Single mutations in a minibinder against a cyanobacterial Peptidase C15

The target is Peptidase C15 from Cyanobacteriota.

Target sequence: MTIPFLLTSFTTWKPHQNSNSSDDLLERMGQYYPHPERLSLLRKLPVDSQQAIAQTLFNLHSTQPAWVLCCGMAENRDRLSIESNATQKDKILRPAIDLKLLIGGLDRVYISDYAGRFVCEDLYYGVLQEINTLNLPTRALFIHVPILRPDNEKAIINSFIEILHRLECQ

Starting sequence of the minibinder: MDEQDKRMIEKLVEQQWRLFGGEVSEEEFERMARGLSYFSKEVALEALEEIKKRYPDNPEFQRFLDALIKFVRER

Backbone model:
Amino acid sequence: MTIPFLLTSFTTWKPHQNSNSSDDLLERMGQYYPHPERLSLLRKLPVDSQQAIAQTLFNLHSTQPAWVLCCGMAENRDRLSIESNATQKDKILRPAIDLKLLIGGLDRVYISDYAGRFVCEDLYYGVLQEINTLNLPTRALFIHVPILRPDNEKAIINSFIEILHRLECQ
Amino acid sequence: MDEQDKRMIEKLVEQQWRLFGGEVSEEEFERMARGLSYFSKEVALEALEEIKKRYPDNPEFQRFLDALIKFVRER
Repeated sequence: MTIPFLLTSFTTWKPHQNSNSSDDLLERMGQYYPHPERLSLLRKLPVDSQQAIAQTLFNLHSTQPAWVLCCGMAENRDRLSIESNATQKDKILRPAIDLKLLIGGLDRVYISDYAGRFVCEDLYYGVLQEINTLNLPTRALFIHVPILRPDNEKAIINSFIEILHRLECQ
Repeated sequence: MDEQDKRMIEKLVEQQWRLFGGEVSEEEFERMARGLSYFSKEVALEALEEIKKRYPDNPEFQRFLDALIKFVRER
């Protein structure tokens, strides 16, 4: 059976970080998502572009998911954000989905046009590039996750679950 | 360094072998071979040889692993 979602998260990369919010979100998804059998969780990817891409693509080919949602921490954002593109040098790759339609009516999710730096953008680009080069049916998004706190965690988890629901209806 | 990658390869190859049910289609082989291509030859070969040590009494798995090893060596 084909699994609908491969979800990825990163590990920490600086000494002051107790956790990575992308991995905190994936942990919560393992605990609270109503259908855990529909998720493949690739948690705590190394913060190294080559290793993150290699591990993600191996999992993508092995499990052949309908969707890959790569998640990264955004320490300076306050809501979930979905990245509209990944850029390397002069080349821009975009997800094969109407993001405005996807997040319509979700006040706590927005579209970002800046995937940040280095590893997050490299991973997103690498996954989109593989899909395009091989004409794979899998589609991919990158989602940045704000720091989870007791006062925002439930809203963020619920927003993420709603995104998954909408993606399954595609 | 490379140890996380080796453990990932070992885990996925073992899981996929169990799902194959003892027979491997050309498509299934190609997916595994492609997945291994994202790692260095050294890391992939070390992981595959480690799996072979764990399952000495499974000739079908040994043949599958040998085919993957040949693919990795020849690319």

All structures and effects on binding described here are inferred by computation, and none has been measured.

1. Carrying M32F, the binder is predicted to bind worse than the starting design. Met32, in the binder's second helix, rests against the target's Phe58. A phenylalanine could in principle pair with that ring, but the variant cannot be placed reliably on the target, so its new contacts are unknown. One possibility is that, with the neighbouring side chains as they stand, a rigid ring fits less easily than a flexible methionine. The starting design remains the best design so far.

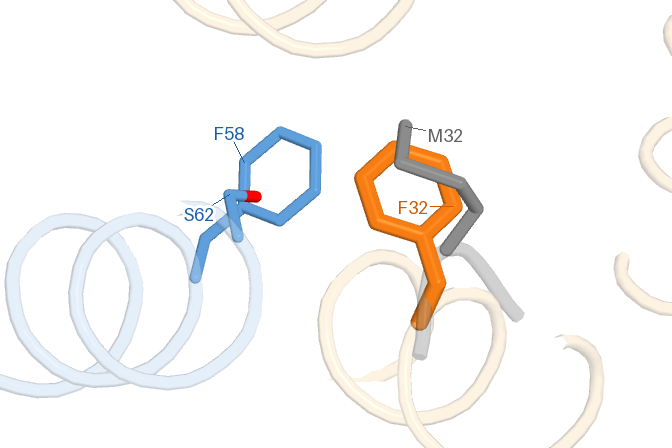
The M32F mutation beside Phe58 and Ser62 of the target, with the old side chain in gray, the new one in orange and the target's residues in blue. Each close-up shows one of several predicted models, with close polar atoms joined by dashes; the discussion ignores those that don't recur across predictions.

2. In the K11R variant, the modelled association with the target is about as strong as in the best design so far. Lys11, in the binder's first helix, makes no lasting contact with the target, and the arginine that replaces it only grazes the target's Leu42. Both side chains are long and positively charged, and exchanging them at the margin of the interface appears to matter little. The mutation is not kept.

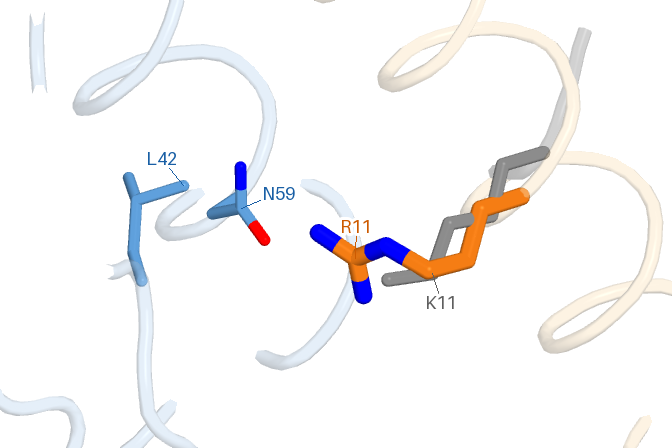
The K11R mutation, shown with the target's Leu42 and Asn59.

3. Following L12M, the complex is predicted to be about equally stable. Leu12 of the first helix lies against the target's Phe58 and Asn59. Methionine preserves these contacts and extends to Ser62, while the binder's Met1 comes to rest on the target's Gln51. The added contacts bring no evident advantage, which suggests that leucine already supplies the nonpolar surface that is useful here. Leu12 is retained.

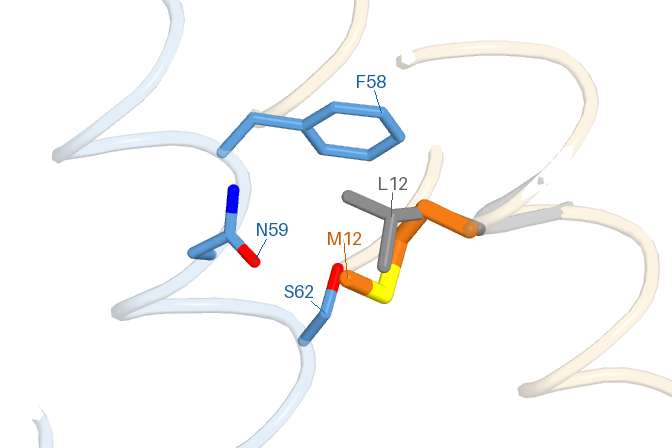
The L12M mutation, shown with the target's Phe58, Asn59 and Ser62.

4. With G35M, the binder is expected to bind less well than the best design so far. Gly35 sits in the second helix, in only slight contact with the target's Phe58, and the methionine variant yields no dependable model of the complex. A glycine facing the target may look like a gap to be filled, but its lack of a side chain may be what lets the helix approach closely. A methionine would plausibly crowd Phe58, and it is not adopted.

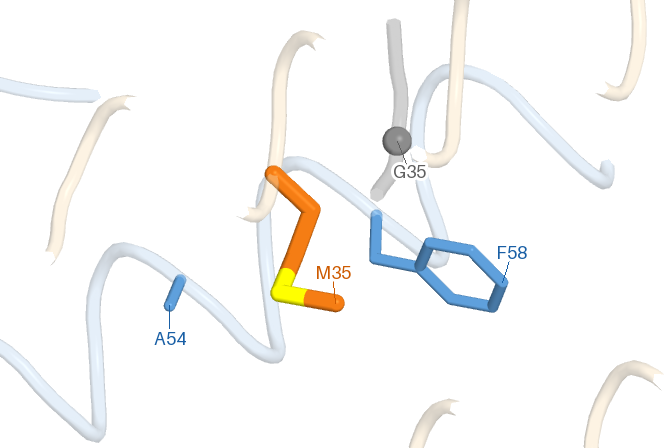
The G35M mutation, shown with the target's Ala54 and Phe58.

5. In the Y38T variant, the computed interaction is weaker than in the best design so far. Tyr38, in the second helix, lies against the target's Ala54, Leu57, His61 and Glu130, and forms hydrogen bonds with His61 and Glu130. Tyrosine suits such a mixed site because its ring covers nonpolar surface while its hydroxyl meets polar partners. No binding arrangement can be assigned with confidence to the variant. Threonine also has a hydroxyl, but is probably too short to carry it to the same partners or to cover the same surface. Tyr38 stays.

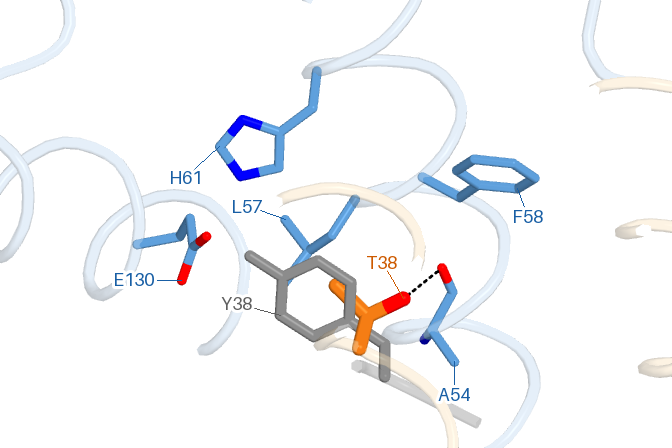
The Y38T mutation, shown with the target's Ala54, Leu57, Phe58, His61 and Glu130.

6. Following Q4V, the complex is predicted to be less stable. Gln4, early in the first helix, only brushes the target's Lys44, Pro46 and Gln55, yet with valine in its place the binder's position on the target becomes uncertain. Such light contacts do not readily explain the loss. Valine cannot form side-chain hydrogen bonds and is less favorable in a helix than glutamine, and either property might contribute. The mutation is discarded.

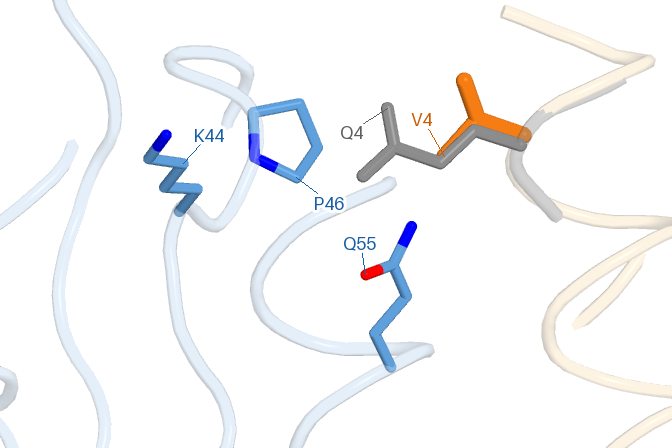
The Q4V mutation, shown with the target's Lys44, Pro46 and Gln55.

7. Carrying Y38L, the binder has a lower predicted affinity than the best design so far. Leucine could offer nonpolar surface to the target's Ala54 and Leu57, but it cannot reproduce the tyrosine's hydrogen bonds to His61 and Glu130. As with threonine, no trustworthy complex emerges. Taken together, these variants suggest that neither a short polar side chain nor a purely aliphatic one is enough, and that the site benefits from reach, a broad ring and a polar tip in the same residue. Tyr38 is again retained.

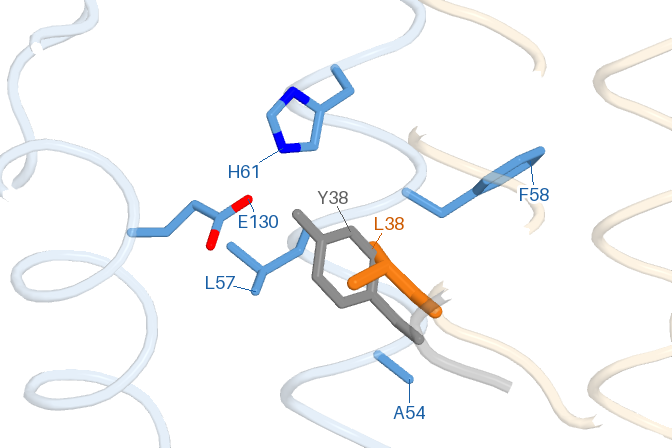
The Y38L mutation, shown with the target's Ala54, Leu57, Phe58, His61 and Glu130.

8. In the L12Y variant, binding is predicted to be weaker than in the best design so far. The mutation puts a large ring with a polar tip where leucine meets the target's Phe58 and Asn59, and the resulting binder has no well-defined placement. Since methionine is tolerated, leucine itself is not essential. The difficulty could lie in the bulk and rigidity of the ring or in burying its hydroxyl, and this variant alone cannot distinguish them. It is set aside.

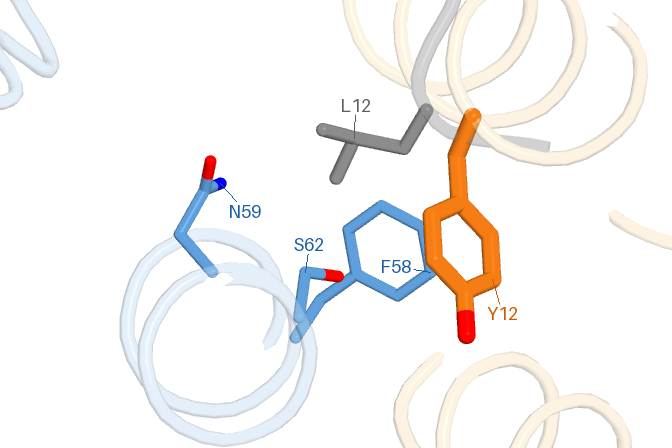
The L12Y mutation, shown with the target's Phe58, Asn59 and Ser62.

9. Following L12F, the modelled complex is less stable than that of the best design so far. Here too, the leucine's packing against the target's Phe58 and Asn59 gives way to a model too uncertain to interpret. Phenylalanine lacks the hydroxyl of tyrosine and still does worse than leucine, so the ring itself is the more likely obstacle. The space available at position 12 seems unsuited to a wide, flat side chain, and leucine remains.

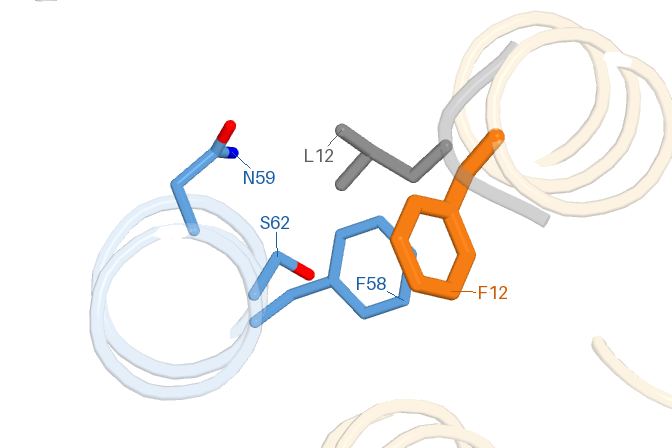
The L12F mutation, shown with the target's Phe58, Asn59 and Ser62.

10. Carrying L12I, the binder is expected to bind much like the best design so far. Isoleucine maintains the contact with the target's Phe58 but gives up the one with Asn59. Leucine, methionine and isoleucine thus perform similarly while touching different neighbours, and what they share is a medium-sized, nonaromatic, hydrophobic side chain against Phe58. That appears to be the main requirement at this position. With no gain, the starting sequence is still the one carried forward.

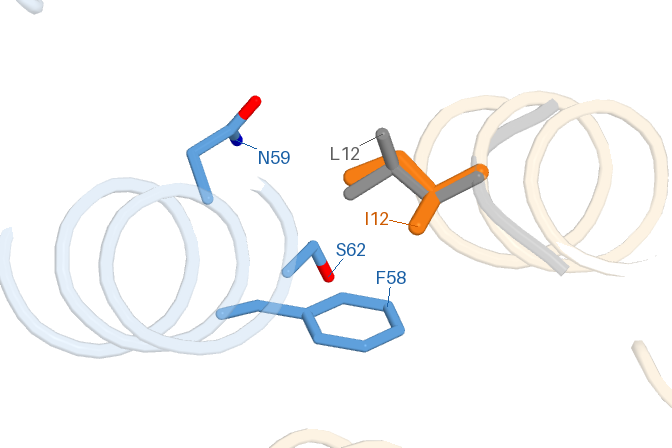
The L12I mutation, shown with the target's Phe58, Asn59 and Ser62.

11. In the F39W variant, the predicted hold on the target is weaker than in the best design so far. Phe39 lies in the loop after the binder's second helix and presses against the target's Ala54, Gln55 and Phe58. Tryptophan keeps the aromatic character but is considerably larger, and the variant does not settle convincingly on the target. A reasonable inference is that this stretch of the target's helix leaves no room for the extra bulk. The mutation is not carried forward.

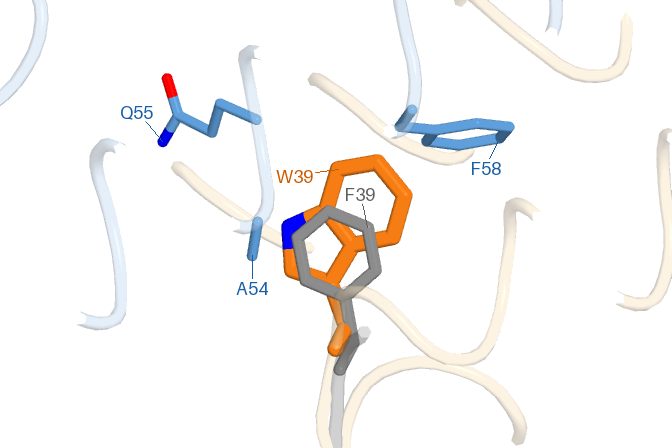
The F39W mutation, laid onto the earlier design's pose and shown with the target's Ala54, Gln55 and Phe58.

12. Following F39M, the complex is predicted to be far more stable. Methionine keeps the contacts with the target's Gln55 and Phe58, though in this model it does not engage Ala54. The first helix also changes its contacts. The binder's Gln4 gains a hydrogen bond to the backbone of the target's Lys44, while the binder's Gln16 trades its packing on Ser62 for a hydrogen bond to that residue's backbone and a contact with Thr63. Meanwhile, the backbone of Met1 and the side chain of Asp5 lose their hydrogen bonds to the target's Gln51. Since tryptophan does worse than phenylalanine and methionine much better, a slimmer, more flexible side chain probably lets the binder seat itself more comfortably. The F39M variant becomes the best design so far.

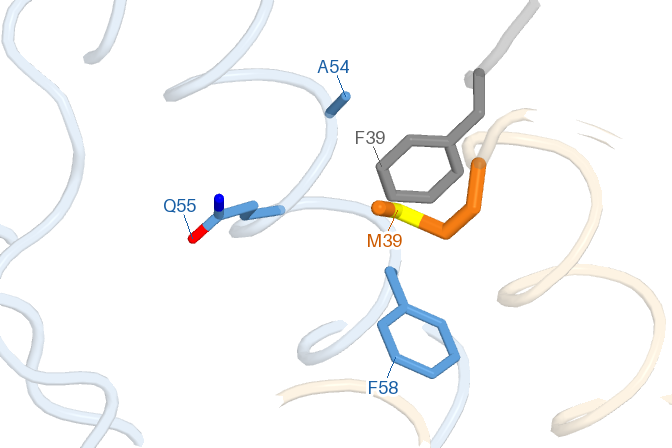
The F39M mutation, shown with the target's Ala54, Gln55 and Phe58.

13. With V13I added, the binder is predicted to bind about as well as the best design so far. Position 13 belongs to the first helix, and neither valine nor isoleucine makes persistent contact with the target. The binder's Arg34 picks up a contact with the target's Leu134, without appreciable benefit. A conservative change away from the binding surface seems to be simply tolerated, and the design continues with F39M alone.

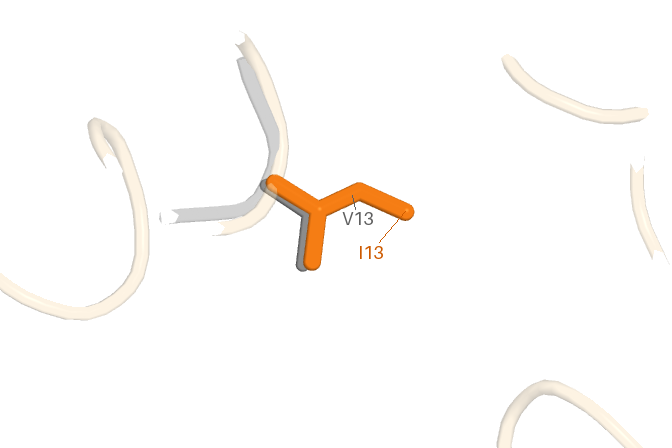
The V13I mutation, with no target residue near enough to be drawn.

14. In the variant that adds M32F to F39M, the computed association is stronger than in the best design so far. In this background, Met32 rests on the target's Ser62, whereas Phe32 reaches both Ser62 and Phe58. The binder's Arg31 gains packing and a hydrogen bond with the target's His61, and Arg34 contacts Leu134. In the first helix, Gln4 loses its hydrogen bond to the Lys44 backbone, Met8 leaves Leu42, and Leu12 leaves Ser62. The same mutation is unfavorable in the first variant, which differs from this one only at position 39, so its effect depends on that residue. Both positions border the target's Phe58, and replacing the ring at 39 may allow a seating in which a ring at 32 fits. M32F is kept alongside F39M.

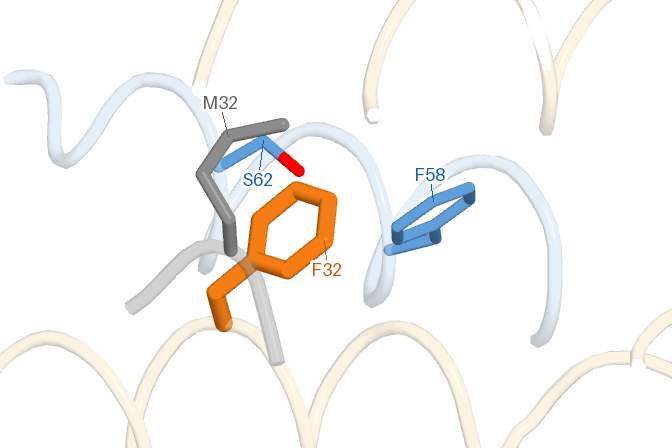
The M32F mutation, shown with the target's Phe58 and Ser62.

15. Following D5N, the complex is predicted to be more stable than that of the best design so far. Asp5, in the first helix, forms a hydrogen bond with the target's Gln55. Asn5 bonds with both Gln55 and Gln51, and the binder's Leu12 regains its contact with the target's Ser62. Asparagine is close to aspartate in size but is uncharged and can donate as well as accept hydrogen bonds, which may suit the glutamine amides better. Aspartate also reaches both glutamines in the starting design, so the loss of charge may matter as well as the restored bond. D5N is kept.

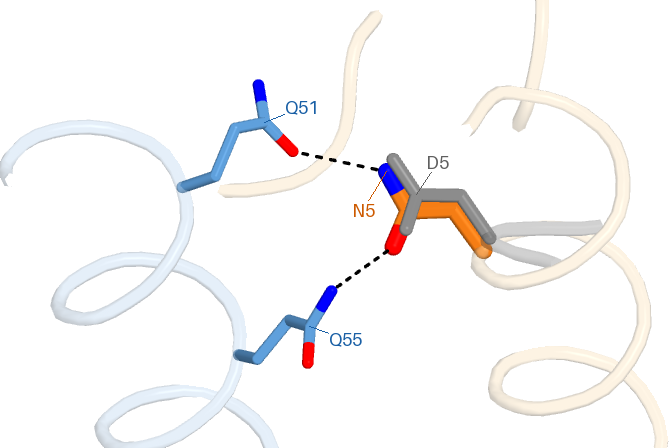
The D5N mutation, shown with the target's Gln51 and Gln55.

The best design overall combines D5N, M32F and F39M. It is predicted to bind far better than the starting design, and its interface is modelled with confidence.

Final sequence: MDEQNKRMIEKLVEQQWRLFGGEVSEEEFERFARGLSYMSKEVALEALEEIKKRYPDNPEFQRFLDALIKFVRER

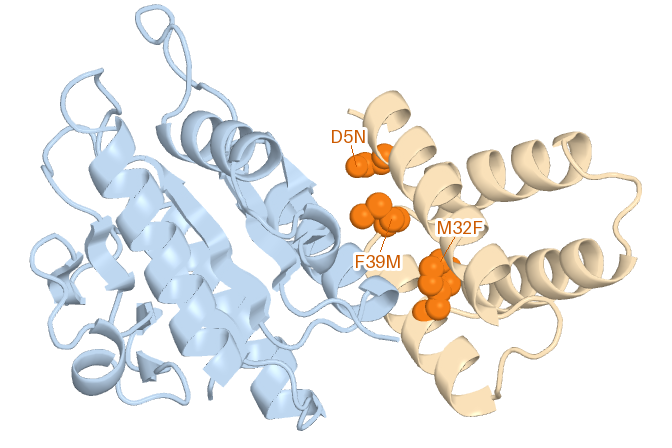
The whole final complex, with the target in pale blue, the binder in pale orange and the side chains that differ from the start as orange spheres.

The predictions favor a binder that surrounds the target's Phe58 with closely fitted hydrophobic side chains, supplied here by Met8, Ile9, Leu12, Phe32, Leu36 and Met39. They favor a flexible methionine at position 39, leucine, isoleucine or methionine at position 12, and phenylalanine at position 32 once Met39 is present. Around this core, the preferred residues are a neutral amide at position 5, facing the target's Gln51 and Gln55, and a tyrosine at position 38, covering Ala54 and Leu57 and bonding to Glu130. In the final model, the binder's Arg31 also forms hydrogen bonds with the target's His61 and Gln64, and its Arg34 forms a salt bridge with Glu130, although neither position is tested by mutation. Conservative changes at positions 11 and 13 make little predicted difference. The changes to avoid, at least as modelled in the starting sequence, are aromatic rings at position 12, tryptophan at 39, phenylalanine at 32 together with Phe39, a long side chain in place of Gly35, valine in place of Gln4, and threonine or leucine in place of Tyr38.